The starting design was a 73-residue helical minibinder set against a bacterial polymerase nucleotidyl transferase domain-containing protein, of which the sequence here may be a single domain.

Target: MTKDLHMTNNRMLKELKNKLRIALHDSIISIRLFGSRARGDYDSESDIDVAFIVKDHNREIRNKILAIVTELESKYYIPLSITIFSNQDFKRLKKKERRIALDIEQEGITL

Starting design: SLTEEERRKEEAGKEMYKYMKEGYRILRQKNPDLDKLKKIRKKLLKILKDVPPDEKQHGEVLAEIIKDHIEAN

Predicted starting complex, target first:
Amino acid sequence: MTKDLHMTNNRMLKELKNKLRIALHDSIISIRLFGSRARGDYDSESDIDVAFIVKDHNREIRNKILAIVTELESKYYIPLSITIFSNQDFKRLKKKERRIALDIEQEGITL
Amino acid sequence: SLTEEERRKEEAGKEMYKYMKEGYRILRQKNPDLDKLKKIRKKLLKILKDVPPDEKQHGEVLAEIIKDHIEAN
């Protein structure tokens, strides 16, 4: 079970990356897996934490991300814990050394 | 002024995600427990009232999947 879910998670995350690159092009700057799954200290019940860093965080961009995320969650029955940053906000949080931004920068895996 | 409402919406989103995890976990089972799915859908619909409009679709899609599953079984 755990091994099968791991391979399914990888397929889902690859599809997420591909769909978002097609839908958003250069408006999506980075897609980062972070948290326990990025660190390697996870189990089958651990959250799948994904950060989306975008040029401008507006309603149109947020809706496109959420629609694709929701499509894939319903396809795989695997929920994602998501956070969306504008590039400007992410840089600001890194400069202020906020924990979430440090976790993503230091341990995040670019998808 | 909006900080308390923003905190309430954030908490609703976290709760929505919690029930989403459990709902999808049950749906992945060979014989999903219909009573548990019904309870999750009921809680999810209540929580969704406080979730920001742009984020509701996470829970709304699952609630619809559960409804369809219950009606089919």

Helices 1 and 3 of the binder formed the interface. From helix 1, Tyr17 lay against the target's Asp47, Pro79, Leu80 and Ser81, while Lys21 made a salt bridge to Asp47 and a hydrogen bond to the Glu45 backbone. Further along, the binder's Tyr24, Leu27 and Arg28 gathered around target Tyr77. Helix 3 followed a target helix, bringing Asp54, Gln57, His58, Val61 and Ile65 against the stretch from Arg59 to Ser74. All structures and outcomes here were computed, and none was measured experimentally.

## Variant 1: D54N

Predicted binding improved after D54N, and this became the working design. Asp54, on helix 3, had formed salt bridges with target Arg59 and Arg62. The neutral asparagine gave these up but still rested against Arg62, and binder Lys21 lost its hydrogen bond to the target's Glu45 backbone. These losses did not explain the gain.

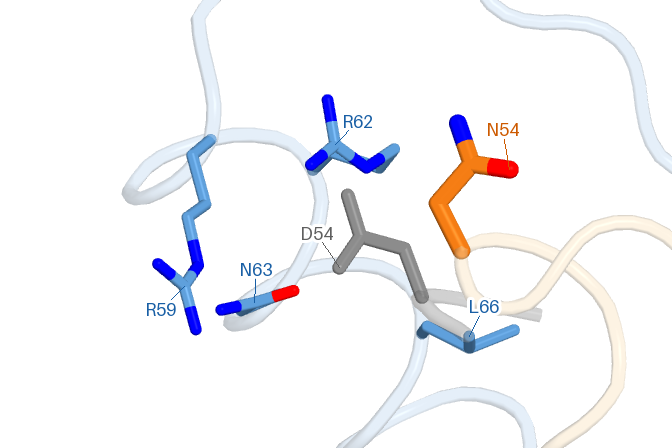
D54N near target Arg59, Arg62, Asn63 and Leu66, with the old side chain in gray, the new one in orange and target residues in blue. Only one of the repeated predictions is pictured each time, with dashes for its possible hydrogen bonds; the text follows the consensus of the predictions, so the two can differ.

## Variant 2: Y17F+Q57P

The Y17F+Q57P mutant was expected to bind more avidly than the working design, and both mutations were carried forward. Phe17 kept the tyrosine's contacts with target Asp47, Pro79, Leu80 and Ser81, suggesting that the hydroxyl was dispensable. On helix 3, Gln57 had leaned on target Leu66, whereas proline only grazed Leu66 and Thr70. Binder Tyr24 also drew away from target Ser74. Neither mutation could be credited alone, and the contacts offered no clear cause.

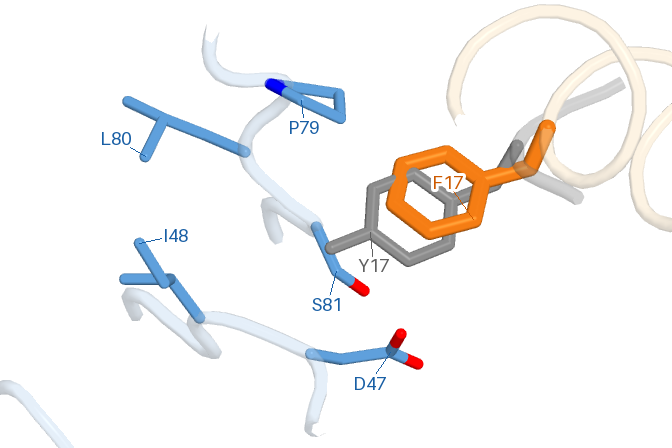
Y17F beside target Asp47, Ile48, Pro79, Leu80 and Ser81.

## Variant 3: Y24R

As for Y24R, the binder ended up binding far worse in the prediction. Tyr24 had spread its ring across target Glu73, Tyr77 and Pro79, and with arginine there the binder could not be placed reliably. A flexible, charged side chain was probably a poor substitute for a flat ring, even with a glutamate nearby.

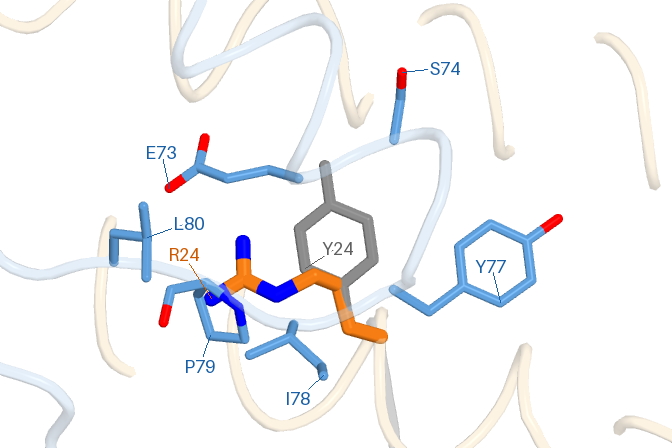
Y24R overlaid on the earlier design's pose, among target residues including Glu73, Tyr77 and Pro79.

## Variant 4: L27I

Per the model, L27I probably lowered affinity sharply. Isoleucine still met target Tyr77, as leucine had, but the binder shifted on the target. Branching next to the backbone may have fitted badly at this end of helix 1, although the two side chains are alike in size and greasiness.

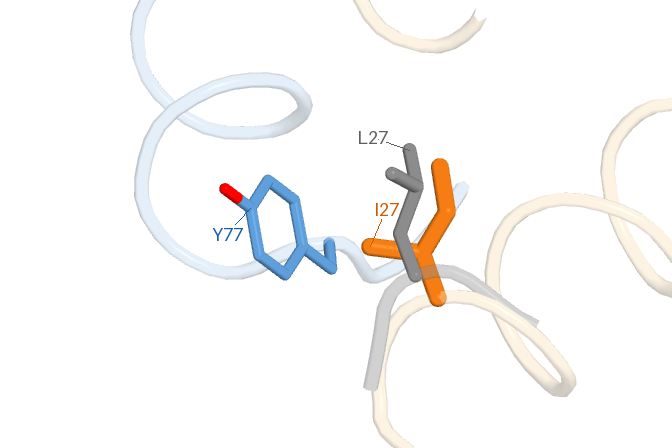
L27I next to target Tyr77.

## Variant 5: Y24F+P57M

As I read the prediction, Y24F+P57M was a loss for binding. Phe24 retained the ring contacts with target Glu73, Tyr77 and Pro79, and Met57 settled against target Leu66, which proline had only brushed. Meanwhile binder His58 traded its packing against target Ile82 for packing against Glu73. The missing hydroxyl, the longer side chain at 57 or both could have been responsible.

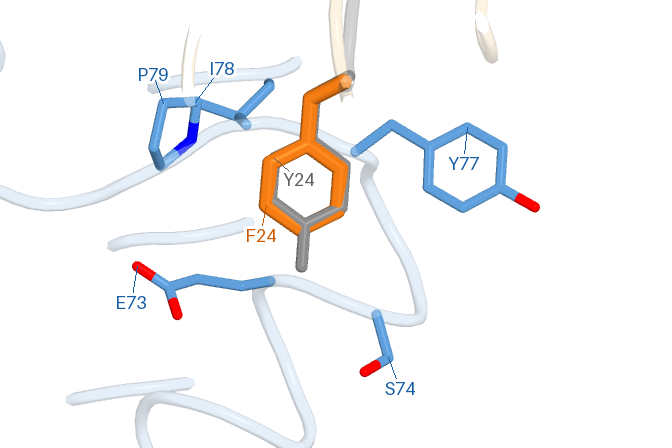
Y24F with target Glu73, Ser74, Tyr77, Ile78 and Pro79.

## Variant 6: R28M

Modelled binding deteriorated severely after R28M. Arg28, on helix 1, had both lain against target Tyr77 and donated a hydrogen bond to its backbone. Methionine offers a long nonpolar chain but cannot donate that bond, which may be why no dependable binding arrangement emerged.

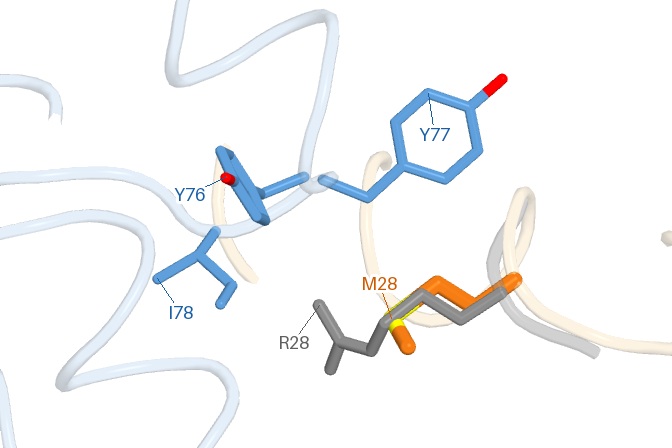
R28M near target Tyr76, Tyr77 and Ile78.

## Variant 7: V61T

The V61T mutant was predicted to bind far less avidly than the working design. Val61, on helix 3, had sat against target Thr70, while threonine only skimmed Thr70 and Ser74. The binder moved, and its Asn54 came off target Arg62. Threonine has nearly the shape of valine, so replacing a methyl with a hydroxyl probably spoiled a nonpolar contact.

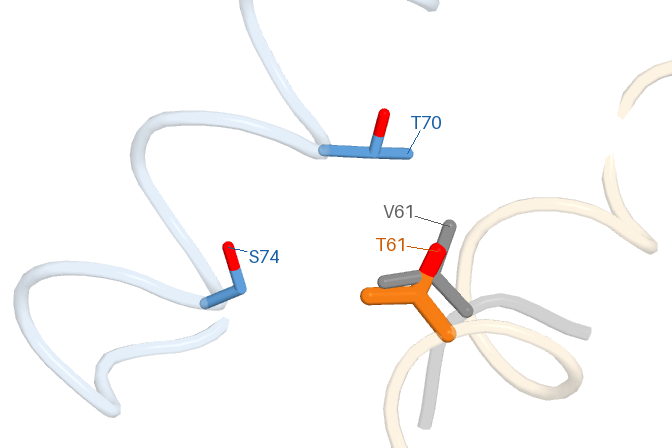
V61T facing target Thr70 and Ser74.

## Variant 8: K21V

With K21V, the binder came out much worse in computed binding. Lys21 had reached from helix 1 to pair with target Asp47 while also lying against Pro79. Valine has neither the charge nor the reach and is less suited to a helix, any of which might explain why the binder's position became uncertain.

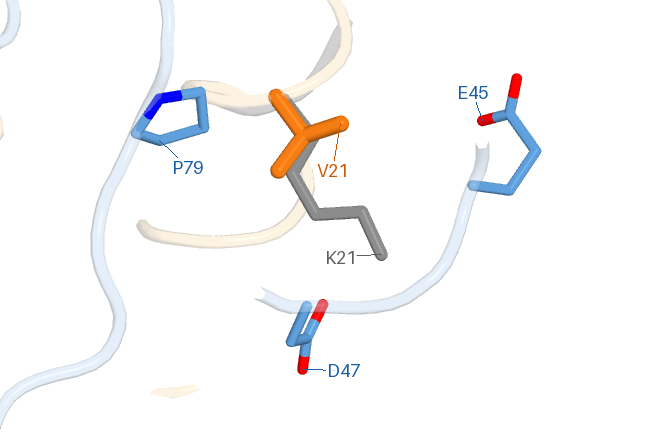
K21V superimposed on the earlier design's pose, with target Glu45, Asp47 and Pro79.

## Variant 9: Q29K

According to the model, Q29K probably left affinity unaltered, and it was not kept. This position lay in a binder loop, where neither glutamine nor lysine made lasting contact with the target, so the added charge presumably had no partner.

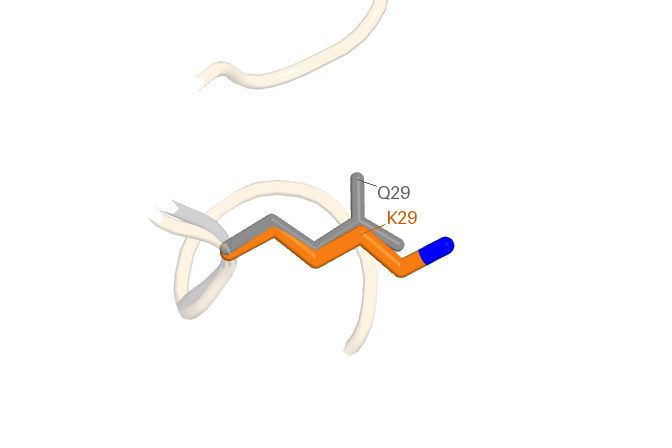
Q29K, with no target residue close enough to be drawn.

## Variant 10: M20I+L27I

To my eye, M20I+L27I was a large predicted loss for binding. On helix 1, Met20 had touched target Pro79 and Leu27 had touched Tyr77, but the double mutant gave no trustworthy complex. L27I had already been very damaging alone, so the effect of M20I remained unknown.

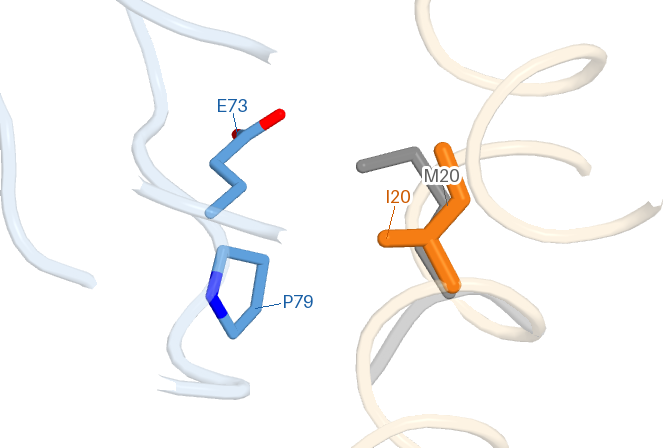
M20I laid onto the earlier design's pose, beside target Glu73 and Pro79.

## Variant 11: N54R

Computed binding of the target weakened after N54R. In the working design, Asn54 rested against target Arg62 and could hydrogen-bond to it. Arginine stayed in contact but put one positive charge close to another, and that repulsion was a likely cause of the decline.

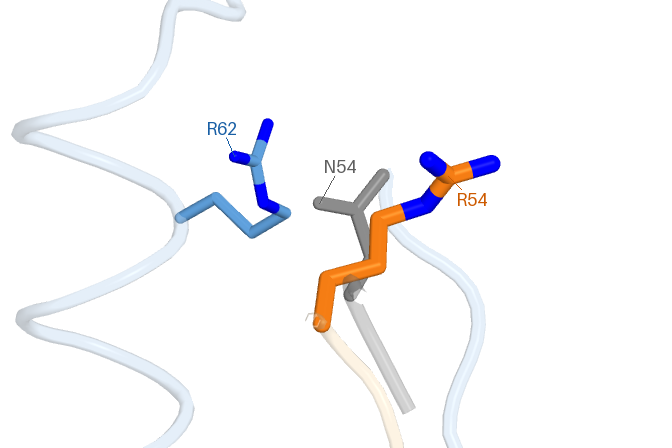
N54R alongside target Arg62.

## Variant 12: F17R+R28E

The F17R+R28E mutant was expected to bind much less tightly than the working design. It put a charge where Phe17 had covered target Asp47 and Pro79 through Ser81, and it replaced Arg28 with an acid unable to donate a hydrogen bond to the target's Tyr77 backbone. No convincing placement was found. The result agreed with R28M, although either mutation could have contributed.

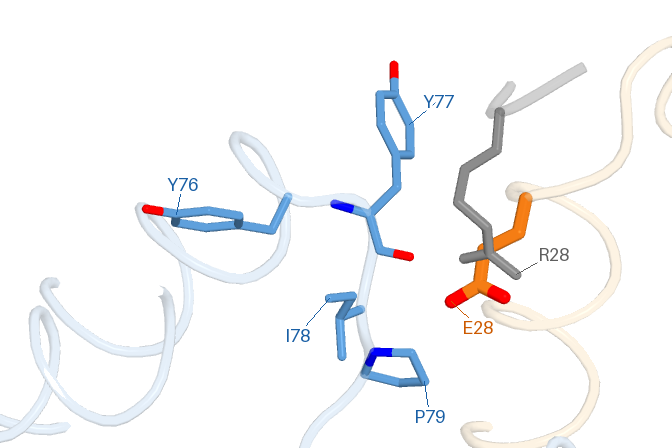
R28E near target Tyr76, Tyr77, Ile78 and Pro79.

## Variant 13: V61A

As for V61A, the binder finished with far poorer predicted binding. Valine had reached target Thr70, whereas the alanine variant had no well-defined position on the target. Taken with V61T, this suggested that position 61 needed both bulk and nonpolar character.

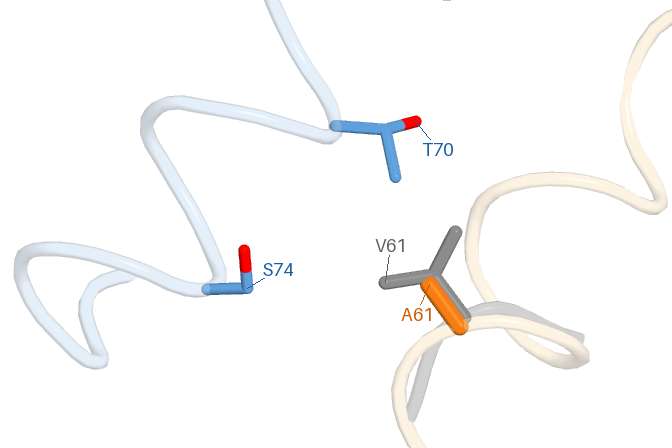
V61A opposite target Thr70 and Ser74.

## Variant 14: P57T

In the model, P57T probably made no real difference to affinity, so proline stayed. Threonine rested on target Thr70, where proline had made only glancing contact with Leu66 and Thr70. Closer contact at this binder position apparently added little.

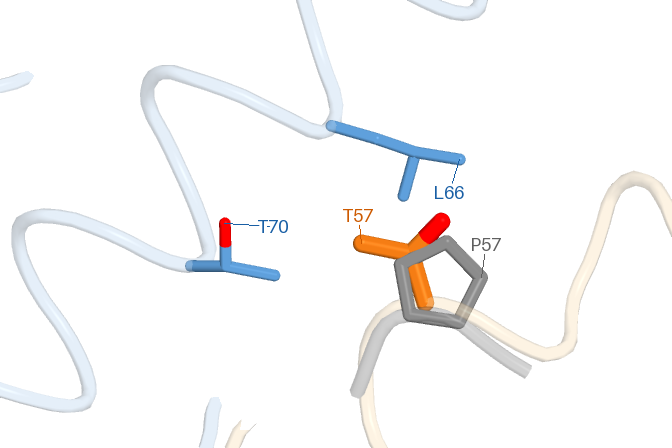
P57T with target Leu66 and Thr70.

## Variant 15: F17M+L27F

I read F17M+L27F as a setback for predicted binding. Met17 kept target Pro79 and Ser81 but lost the ring's contacts with Asp47 and Leu80, while Phe27 met target Tyr77 as leucine had. Binder Lys21 regained its hydrogen bond to the target's Glu45 backbone, and binder Tyr24 again touched target Ser74. Thinner coverage at 17 was a plausible cause, but the mutations were not separated.

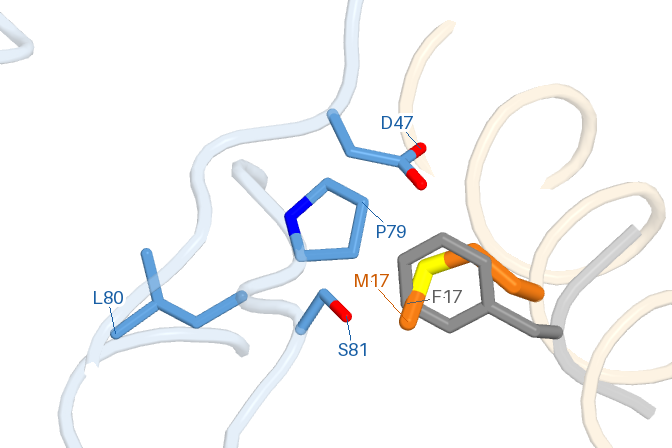
F17M against target Asp47, Pro79, Leu80 and Ser81.

## Variant 16: H58R

Predicted binding improved greatly after H58R, which joined the working design. His58, on helix 3, had lain against target Leu66 and Ile82 and hydrogen-bonded to Glu73. Arginine instead formed a salt bridge with Glu73 and a hydrogen bond to the target's Leu80 backbone. Its length and charged tip probably let it engage the target helix and the neighboring loop together.

Other binder residues adjusted as well. Asn54 moved from target Arg62 to Leu66, Glu55 gained a salt bridge with target Arg62, and Tyr24 recovered its contact with target Ser74.

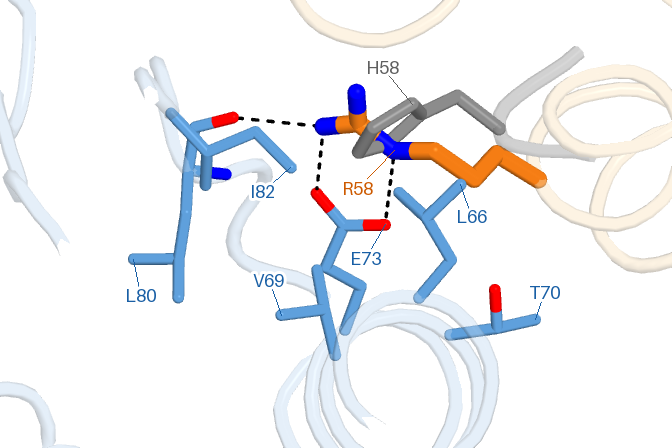
H58R among target Leu66, Val69, Thr70, Glu73, Leu80 and Ile82.

## Variant 17: E55L+I65V

The E55L+I65V mutant was predicted to bind about as avidly as the working design and was not adopted. On helix 3, Leu55 exchanged the salt bridge to target Arg62 for a nonpolar contact with Leu66. Ile65 had touched target Ser74 and Tyr77, and the shorter valine reached only Tyr77. The changes may each have been minor, or they may have offset one another.

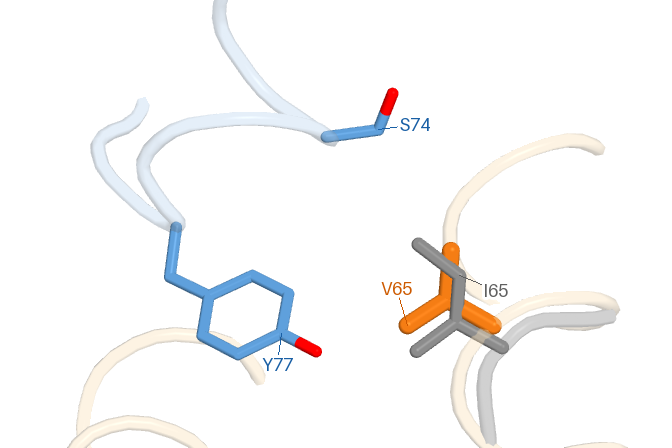
I65V beside target Ser74 and Tyr77.

## Variant 18: R25E+N54H

With R25E+N54H, the binder ended up binding about as well as before in the model, and neither mutation was kept. Arg25, on helix 1, had scarcely reached target Glu45, and glutamate placed a like charge near it. His54 touched target Arg62 in addition to Leu66, while binder Glu55 lost its salt bridge to Arg62. That bridge had now disappeared in two variants without a net cost.

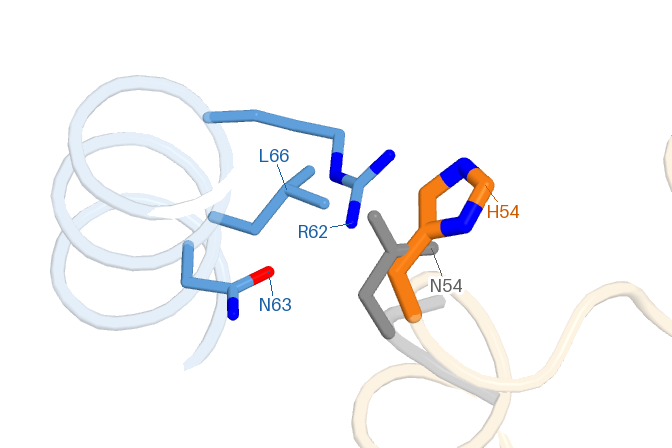
N54H near target Arg62, Asn63 and Leu66.

## Variant 19: L27Y

Per the model, L27Y probably did not alter affinity, and leucine was retained. Tyrosine took over the contact with target Tyr77. Binder Tyr24 lost target Glu73 and Ser74, while binder Val61 picked up Ser74. Tolerance of a large ring suggested that isoleucine's trouble had been its shape, though the two were tried in different working designs.

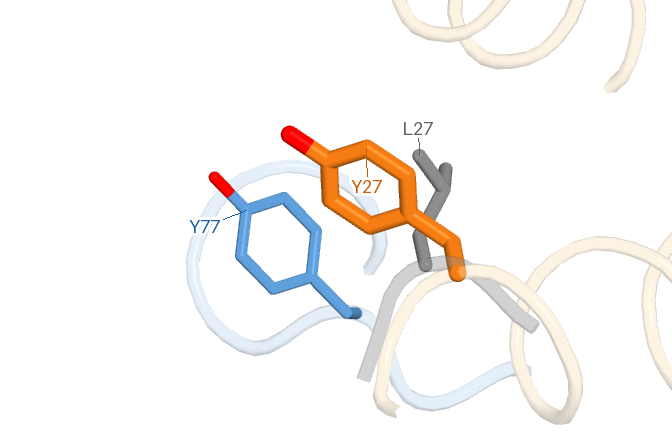
L27Y next to target Tyr77.

## The final design

The best design overall was variant 16, carrying Y17F+D54N+Q57P+H58R. It was predicted to bind far better than the starting design, and its interface was modelled with confidence.

Final design: SLTEEERRKEEAGKEMFKYMKEGYRILRQKNPDLDKLKKIRKKLLKILKDVPPNEKPRGEVLAEIIKDHIEAN

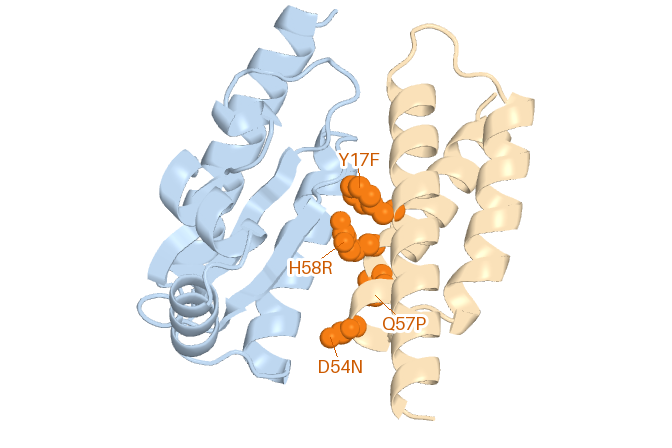
The whole final complex, with the target in pale blue, the binder in pale orange and the side chains that differ from the start as orange spheres.

The predictions favored a binder whose first helix covered the target loop around Tyr77 and Pro79. Single mutations gave the clearest support for tyrosine at binder position 24, lysine at 21 to pair with target Asp47, and arginine at 28 to reach the target's Tyr77 backbone. Position 27 accepted leucine or tyrosine. An aromatic ring at 17 also looked preferable, although that evidence came only from paired mutations.

On helix 3, they favored a nonpolar valine at 61 against target Thr70 and an arginine at 58 linking target Glu73 to the Leu80 backbone. At binder position 54, neutral asparagine did better than either aspartate or arginine. Positions 25, 29, 55, 57 and 65 allowed some variation, though 25, 55 and 65 were changed only in pairs.

The predictions argued against replacing the ring at 24 with a charge, removing the long basic side chains at 21 or 28, putting isoleucine at 27, making 61 smaller or more polar, and placing a positive charge at 54 beside target Arg62.